# Interface edits in a minibinder against a DNA ligase BRCT domain

The starting design is an 87-residue helical minibinder that rests its second and third helices against the BRCT domain of DNA ligase from Zymomonas mobilis subsp. mobilis. All structures and binding effects described here are computed, not measured.

Target sequence: LASSPLSGKIIVFTGSLQKITRDEAKRQAENLGAKVASSVSKKTNLVVAGEAAGSKLSKAKELDISIIDEDRWHRIVENDGQDSIKI

Starting binder sequence: NNMSGMSFKEKIRVAIKLFAQLVELLKDPNADKNKIYNLEDQIQAVIVEWLEKKGLKEMAEYFAMNGDRKLLFAFMQEIIKDYKASQ

Predicted starting complex, target first:
Amino acid sequence: LASSPLSGKIIVFTGSLQKITRDEAKRQAENLGAKVASSVSKKTNLVVAGEAAGSKLSKAKELDISIIDEDRWHRIVENDGQDSIKI
Amino acid sequence: NNMSGMSFKEKIRVAIKLFAQLVELLKDPNADKNKIYNLEDQIQAVIVEWLEKKGLKEMAEYFAMNGDRKLLFAFMQEIIKDYKASQ
């Protein structure tokens, strides 16, 4: 398994991803050692929100879960999860 | 967000309407996958809340982590059944 800051983290993708498909985003996350969940729960560490994200964002805010946009996700992936990204 | 201010009963009514739209959209092989994902995202959130309100916290967590379309359909059928019984 890849060693990265995202290793062991649970990630949810929501909304309309503009640069990649959800299947591709899932593959990227798994390559960095993360698990991808279908819905937000209290175990979720990170939500990646595309366009028109809605109900999953509301739950994430309610549970105080970190939310990033697709552009920031792209930067994380380009840096192998490394550098200035704190989850 | 439209659902964040709704009562739970209102969320159920909306989810049932969205489920009907999802069923129709899935019949169309040319349907926009982002529309399907956005409908599923909203429905999934209501299902998780419904399971939590029934005291089924472990099932809610299981669905949030592992829910697929087949399980989404099964829970929505139960939600609709409960809703009709309450009218």

On binder helix 2, Asp41 forms salt bridges with target Arg22 and Lys56, while Asn34, Tyr37 and Asn38 meet the patch around target Ser16 and Arg22. On helix 3, Glu61 pairs with target Lys43 and Met65 covers a small nonpolar surface. The backbone of binder Ala64 and Gly67 hydrogen-bonds to the target loop carrying Ser38 and Ser39.

Each mutant is made by editing the binder, starting from the best design so far.

## 1. Met65→Gln

Met65 lies against target strand residues Ile10 and Ala37. Replacing it with glutamine is predicted to destabilize the complex. The model finds no reliable binding arrangement, possibly because a polar amide is a poor partner for these hydrocarbon side chains.

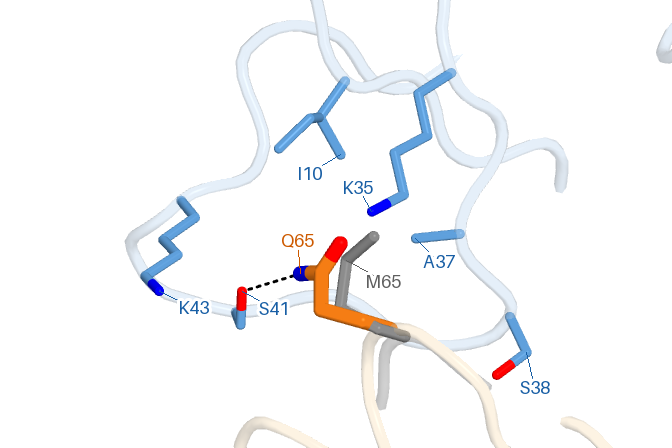
Met65→Gln near target Ile10, Ala37 and Ser38, with the old side chain gray, the new one orange and target residues blue. In every panel, a dashed line is a polar contact in that particular model; the discussion ignores those that don't recur across predictions.

## 2. Asn34→Ser + Asp41→Asn

Asn34 touches target Ser16, and Asp41 supplements its salt bridges with hydrogen bonds to target Thr14 and the Gly15 backbone. The double mutant underperforms in silico and cannot be placed with confidence. Loss of the negative charge between target Arg22 and Lys56 is a plausible cause, although the edits are not separated here.

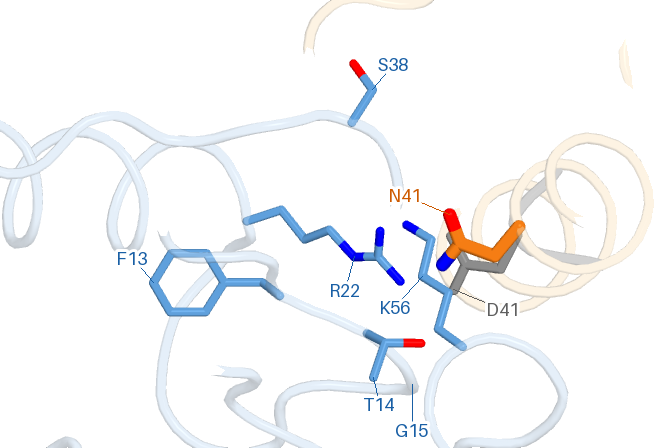
Asp41→Asn, overlaid on the earlier design's pose, with target Thr14, Gly15, Arg22 and Lys56.

## 3. Asp41→Ile

This edit changes only the aspartate that links target Thr14, Gly15, Arg22 and Lys56. By the model, the mutant is less likely to bind, and its position on the target is uncertain. Isoleucine's side chain forms neither salt bridges nor hydrogen bonds, so the result suggests that this polar, basic site needs the carboxylate.

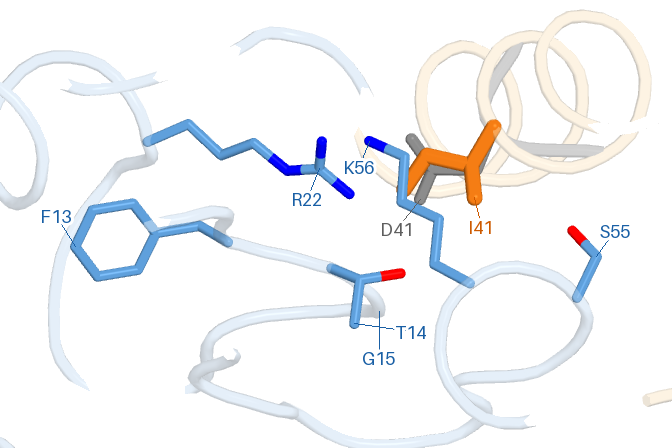
Asp41→Ile, overlaid on the earlier design's pose, with target Thr14, Gly15, Arg22 and Lys56.

## 4. Asn1→Thr

Asn1, in the binder's N-terminal loop, hydrogen-bonds to target Ser58. Threonine is predicted to be tolerated, without a gain, and is not kept. It has no lasting target contact, which suggests that the original bond contributes little, as is common at mobile chain ends.

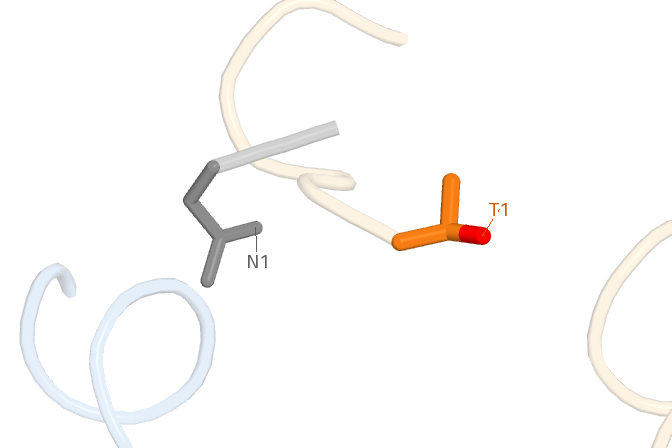
Asn1→Thr, with the old binder overlaid on the new pose and no target residue near enough to draw.

## 5. Arg13→Lys + Gln42→Lys

Arg13 on helix 1 makes no persistent contact with the target, and Gln42 on helix 2 only grazes target Ser55. The mutant performs about as well as the starting design in silico and is set aside. Lys13 likewise has no steady partner and Lys42 only brushes the same serine, so little seems to be gained or lost.

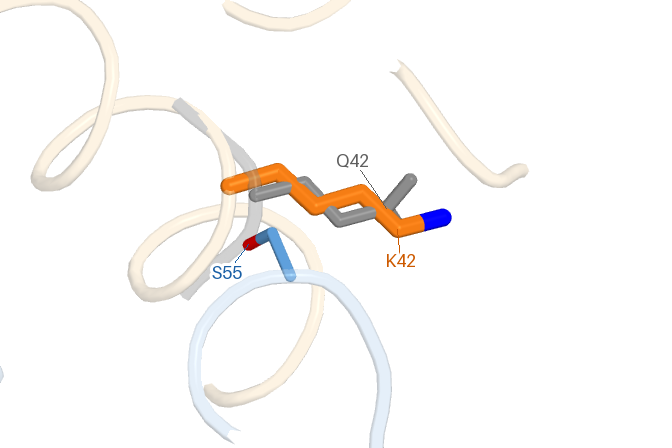
Gln42→Lys beside target Ser55.

## 6. Tyr37→Phe

Tyr37 on helix 2 rests against target Arg22, and phenylalanine removes only its hydroxyl. The edit is predicted to be damaging, and no dependable pose emerges. A polar tip may suit the arginine's surroundings, but the starting contacts show no hydrogen bond from the hydroxyl and do not settle the cause.

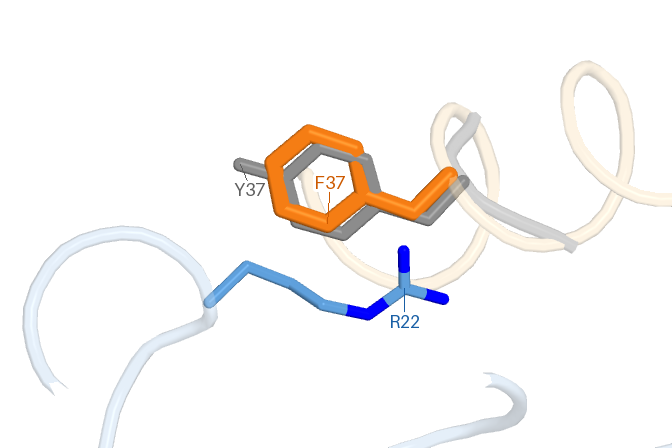
Tyr37→Phe beside target Arg22.

## 7. Gln42→Asp + Val48→Leu

Both helix 2 residues make only glancing contact, Gln42 with target Ser55 and Val48 with target Ser39. The mutant outperforms the starting design in silico and becomes the best design so far.

Asp42 hydrogen-bonds to the backbone and side chain of target Ser55, whereas Leu48 merely skims target Ser39 and Val40. Binder Asn38 also gains packing against target Gly15 and a hydrogen bond to target Arg22. The contacts point toward Asp42, but this mutant alone cannot apportion the gain.

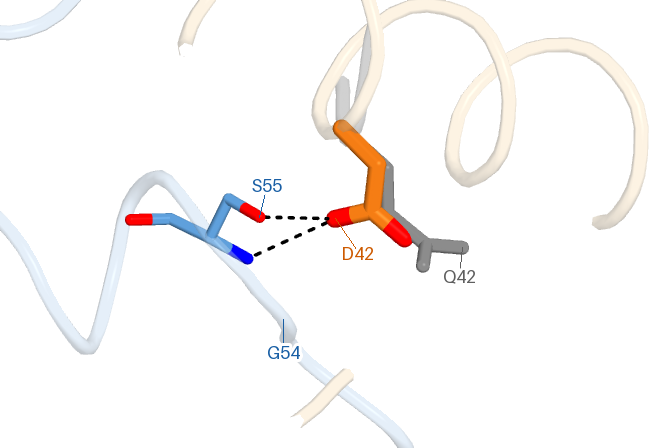
Gln42→Asp beside target Gly54 and Ser55.

## 8. Asn2→Asp

Asn2 sits in the N-terminal loop without a regular partner on the target. Aspartate leaves predicted binding essentially unchanged and is not adopted. It just reaches target Ser58, probably too lightly to matter.

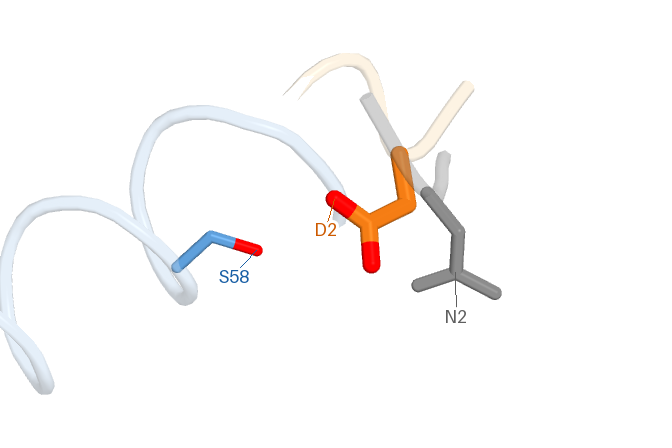
Asn2→Asp near target Ser58.

## 9. Ala45→Val

Ala45, a helical turn beyond binder Asp41 and Asp42, scarcely reaches target Ser55. Valine is predicted to stabilize the complex greatly and is carried forward.

Val45 fits against target Ser55 and Lys56. Binder Gln44 now packs against and hydrogen-bonds to that lysine, and binder Met65 gains a backbone-to-backbone hydrogen bond with target Ser38. The added methyl groups probably fill a gap beside the target helix, helping the wider interface to settle.

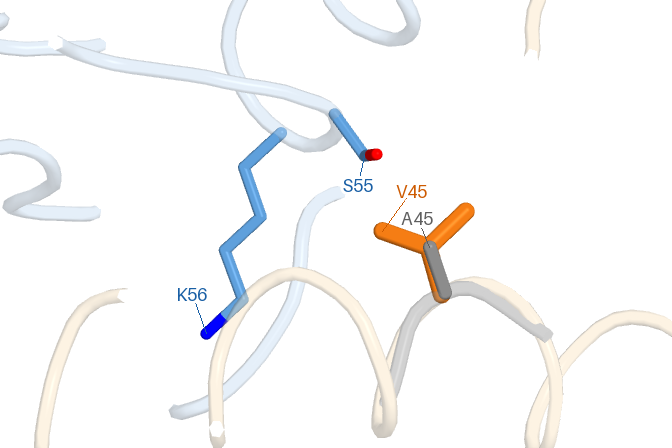
Ala45→Val beside target Ser55 and Lys56.

## 10. Asp42→Ser

Asp42 sits against target Ser55 and hydrogen-bonds to its backbone and side chain. The serine mutant is far less likely to bind, by the model.

Ser42 keeps the side-chain bond but loses the backbone bond and the packing. Although binder Leu48 settles against target Ser39, binder Gln44 no longer packs against target Lys56, and binder Met65 loses its bonds to target Ser38. A short, neutral hydroxyl apparently cannot replace the carboxylate's hold.

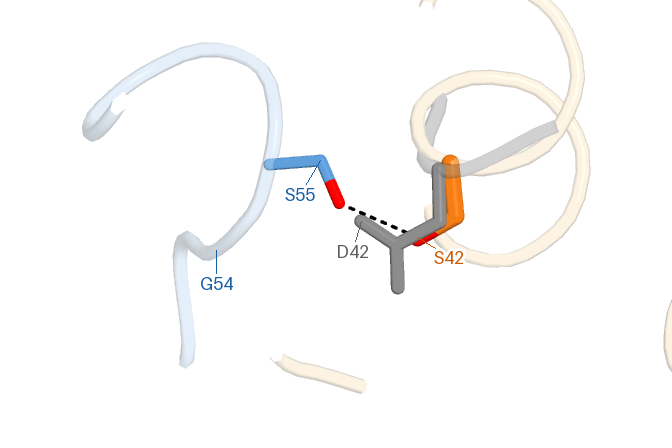
Asp42→Ser beside target Gly54 and Ser55.

## 11. Asp42→Lys

The same aspartate, bonded to target Ser55, now gives way to a long, positive side chain. The predicted damage is large.

Lys42 hardly contacts the serine. Binder Asn38 loses its contacts with target Gly15 and Arg22, while binder Glu61 gains packing against target Lys43. Lysine appears harmless in mutant 5, where it replaces glutamine, so the penalty here probably reflects the loss of aspartate's interactions.

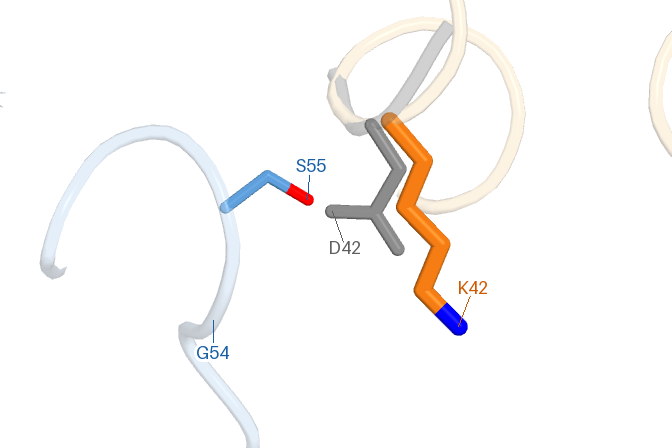
Asp42→Lys beside target Gly54 and Ser55.

## 12. Tyr37→Glu

Tyr37 still leans on target Arg22. Glutamate is predicted to be advantageous, and this mutant becomes the best design so far. Glu37 preserves the packing and adds a salt bridge to the arginine. Together with the phenylalanine result, this suggests that polarity and complementary charge matter more here than an aromatic ring.

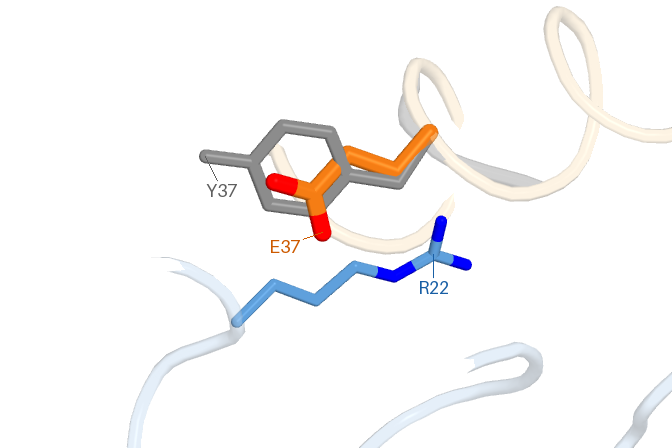
Tyr37→Glu beside target Arg22.

## 13. Asn34→Val

Asn34, early in helix 2, lies against Ser16 in a target loop. With valine there, the design underperforms in silico. Val34 retains the contact, and binder Lys33 even gains a salt bridge with target Asp23, so the contacts do not explain the decline.

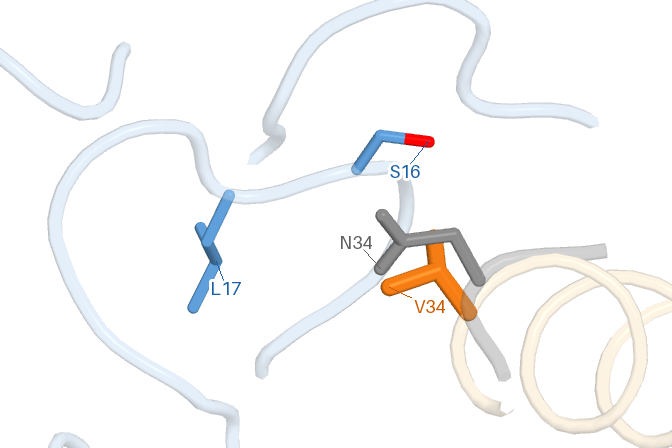
Asn34→Val beside target Ser16 and Leu17.

## 14. Asp42→Thr + Val45→Glu

Asp42 hydrogen-bonds to target Ser55, while Val45 covers target Ser55 and Lys56. Together, the edits are predicted to destabilize the complex severely.

Thr42 keeps only a faint contact with the serine, and Glu45 packs where valine did without forming a salt bridge. Binder Asn38 and Met65 lose hydrogen bonds to the target backbone, and binder Gln44 loses its packing against target Lys56. Removing Asp42 is costly in other mutants and may suffice as an explanation, leaving the effect of Glu45 unknown.

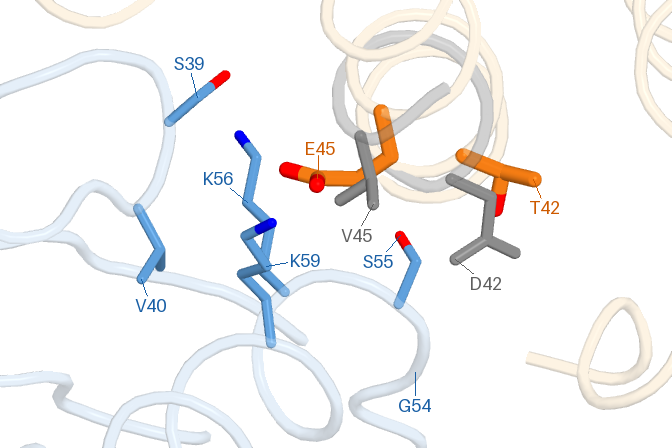
Asp42→Thr + Val45→Glu with target Ser39, Ser55, Lys56 and Lys59.

## 15. Lys57→Glu + Gly67→Ser

Lys57 on helix 3 has no stable target contact, and the backbone of loop residue Gly67 hydrogen-bonds to target Ser38. The model rates this mutant less likely to bind.

Ser67 keeps that bond and adds another through its hydroxyl. However, binder Gln44 loses its packing against target Lys56, and binder Met65 its bond to the backbone of target Ser38. The loop may prefer glycine's flexibility, though the charge reversal could also be responsible.

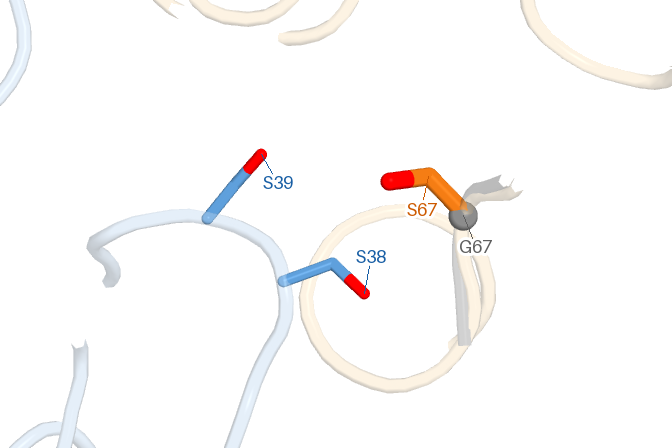
Gly67→Ser beside target Ser38 and Ser39.

## 16. Ala64→Met

Ala64 on helix 3 pairs its backbone with that of target Ser38 and Ser39. Methionine underperforms in silico.

Met64 retains those bonds and adds packing against target Ser39 and Ser41. Meanwhile, binder Met65 loses contact with target Ile10 and its bond to the target Ser38 backbone, and binder Gln44 stops packing against target Lys56. The extra bulk may shift the binder away from more useful contacts.

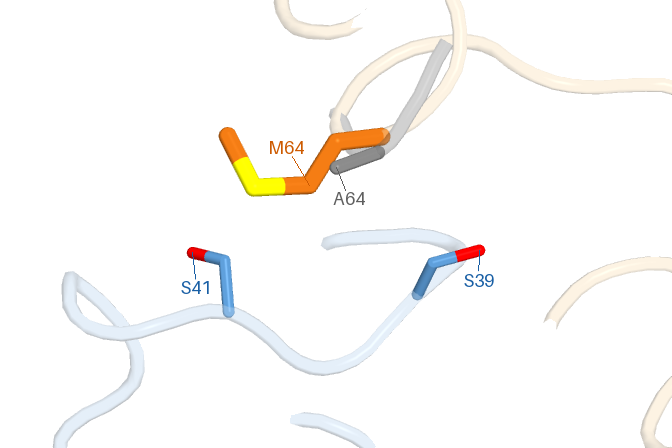
Ala64→Met beside target Ser39 and Ser41.

## 17. Met65→Val

Met65 reaches target Ile10 and Ala37 with its side chain and target Ser38 with its backbone. Valine is predicted to be highly damaging.

Val65 keeps the backbone-to-backbone bond but loses the nonpolar packing, and new bonds from the backbones of binder Phe63 and Ala64 to target Ser38 do not compensate. Given the glutamine result, this position seems to require both length and hydrophobicity.

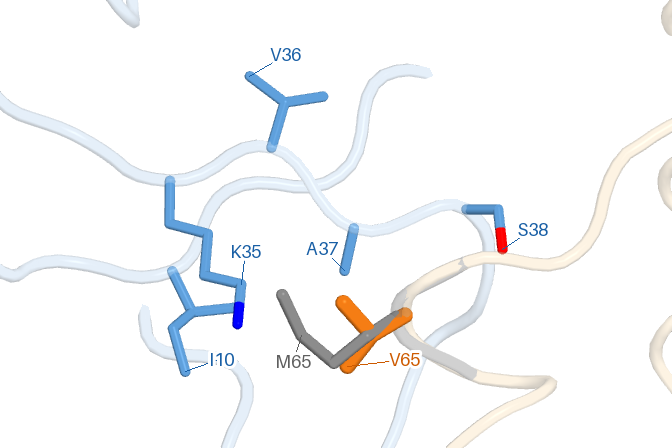
Met65→Val near target Ile10, Ala37 and Ser38.

## 18. Glu37→Trp

Glu37 lies along target Arg22 and forms a salt bridge with it. Substituting tryptophan is predicted to destabilize the complex. Trp37 still rests on the arginine, but its broad ring apparently does not make up for the lost charge pairing.

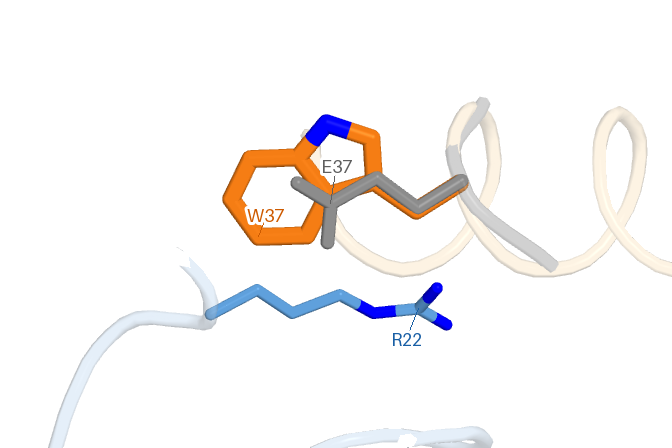
Glu37→Trp beside target Arg22.

## The resulting design and the target's preferences

The best design overall is mutant 12, which carries Tyr37→Glu + Gln42→Asp + Ala45→Val + Val48→Leu. It far outperforms the starting design in silico, and its interface is predicted with confidence.

Final binder sequence: NNMSGMSFKEKIRVAIKLFAQLVELLKDPNADKNKIENLEDDIQVVILEWLEKKGLKEMAEYFAMNGDRKLLFAFMQEIIKDYKASQ

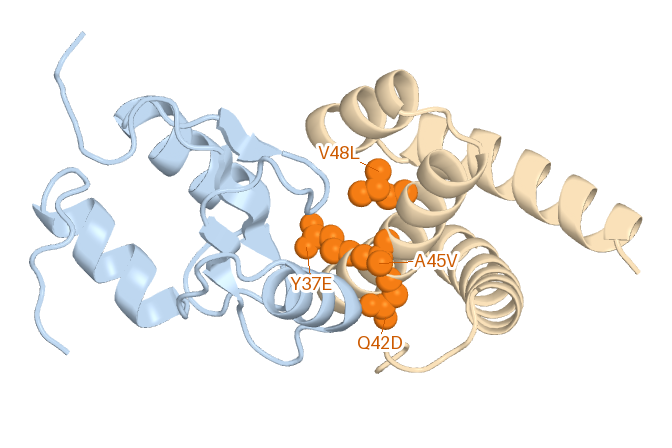
The whole final complex, with the target pale blue, the binder pale orange and the side chains that differ from the start as orange spheres.

The predictions favor an acidic face on binder helix 2. Asp41 bridges target Arg22 and Lys56, Glu37 pairs with the same arginine, and Asp42 holds the backbone and hydroxyl of target Ser55. Beside them, a compact hydrophobic side chain, Val45, packs against the target helix. Binder Asn38 and Gln44 supply supporting hydrogen bonds and Glu61 pairs with target Lys43, though none of these is varied, and Leu48 is never tested alone.

Around the end of binder helix 3, the predictions favor a long, nonpolar Met65 to reach target Ile10 and Ala37. They also favor a small Ala64 and, less certainly, Gly67, where the binder backbone meets target Ser38 and Ser39.

The model disfavors removing the carboxylates at binder positions 37, 41 and 42, placing valine at 34, adding bulk at 64, or making 65 short or polar. The N-terminal edits make little predicted difference. An added local contact is not enough when established contacts are lost elsewhere, and the favored designs gain interactions while preserving the core of the interface.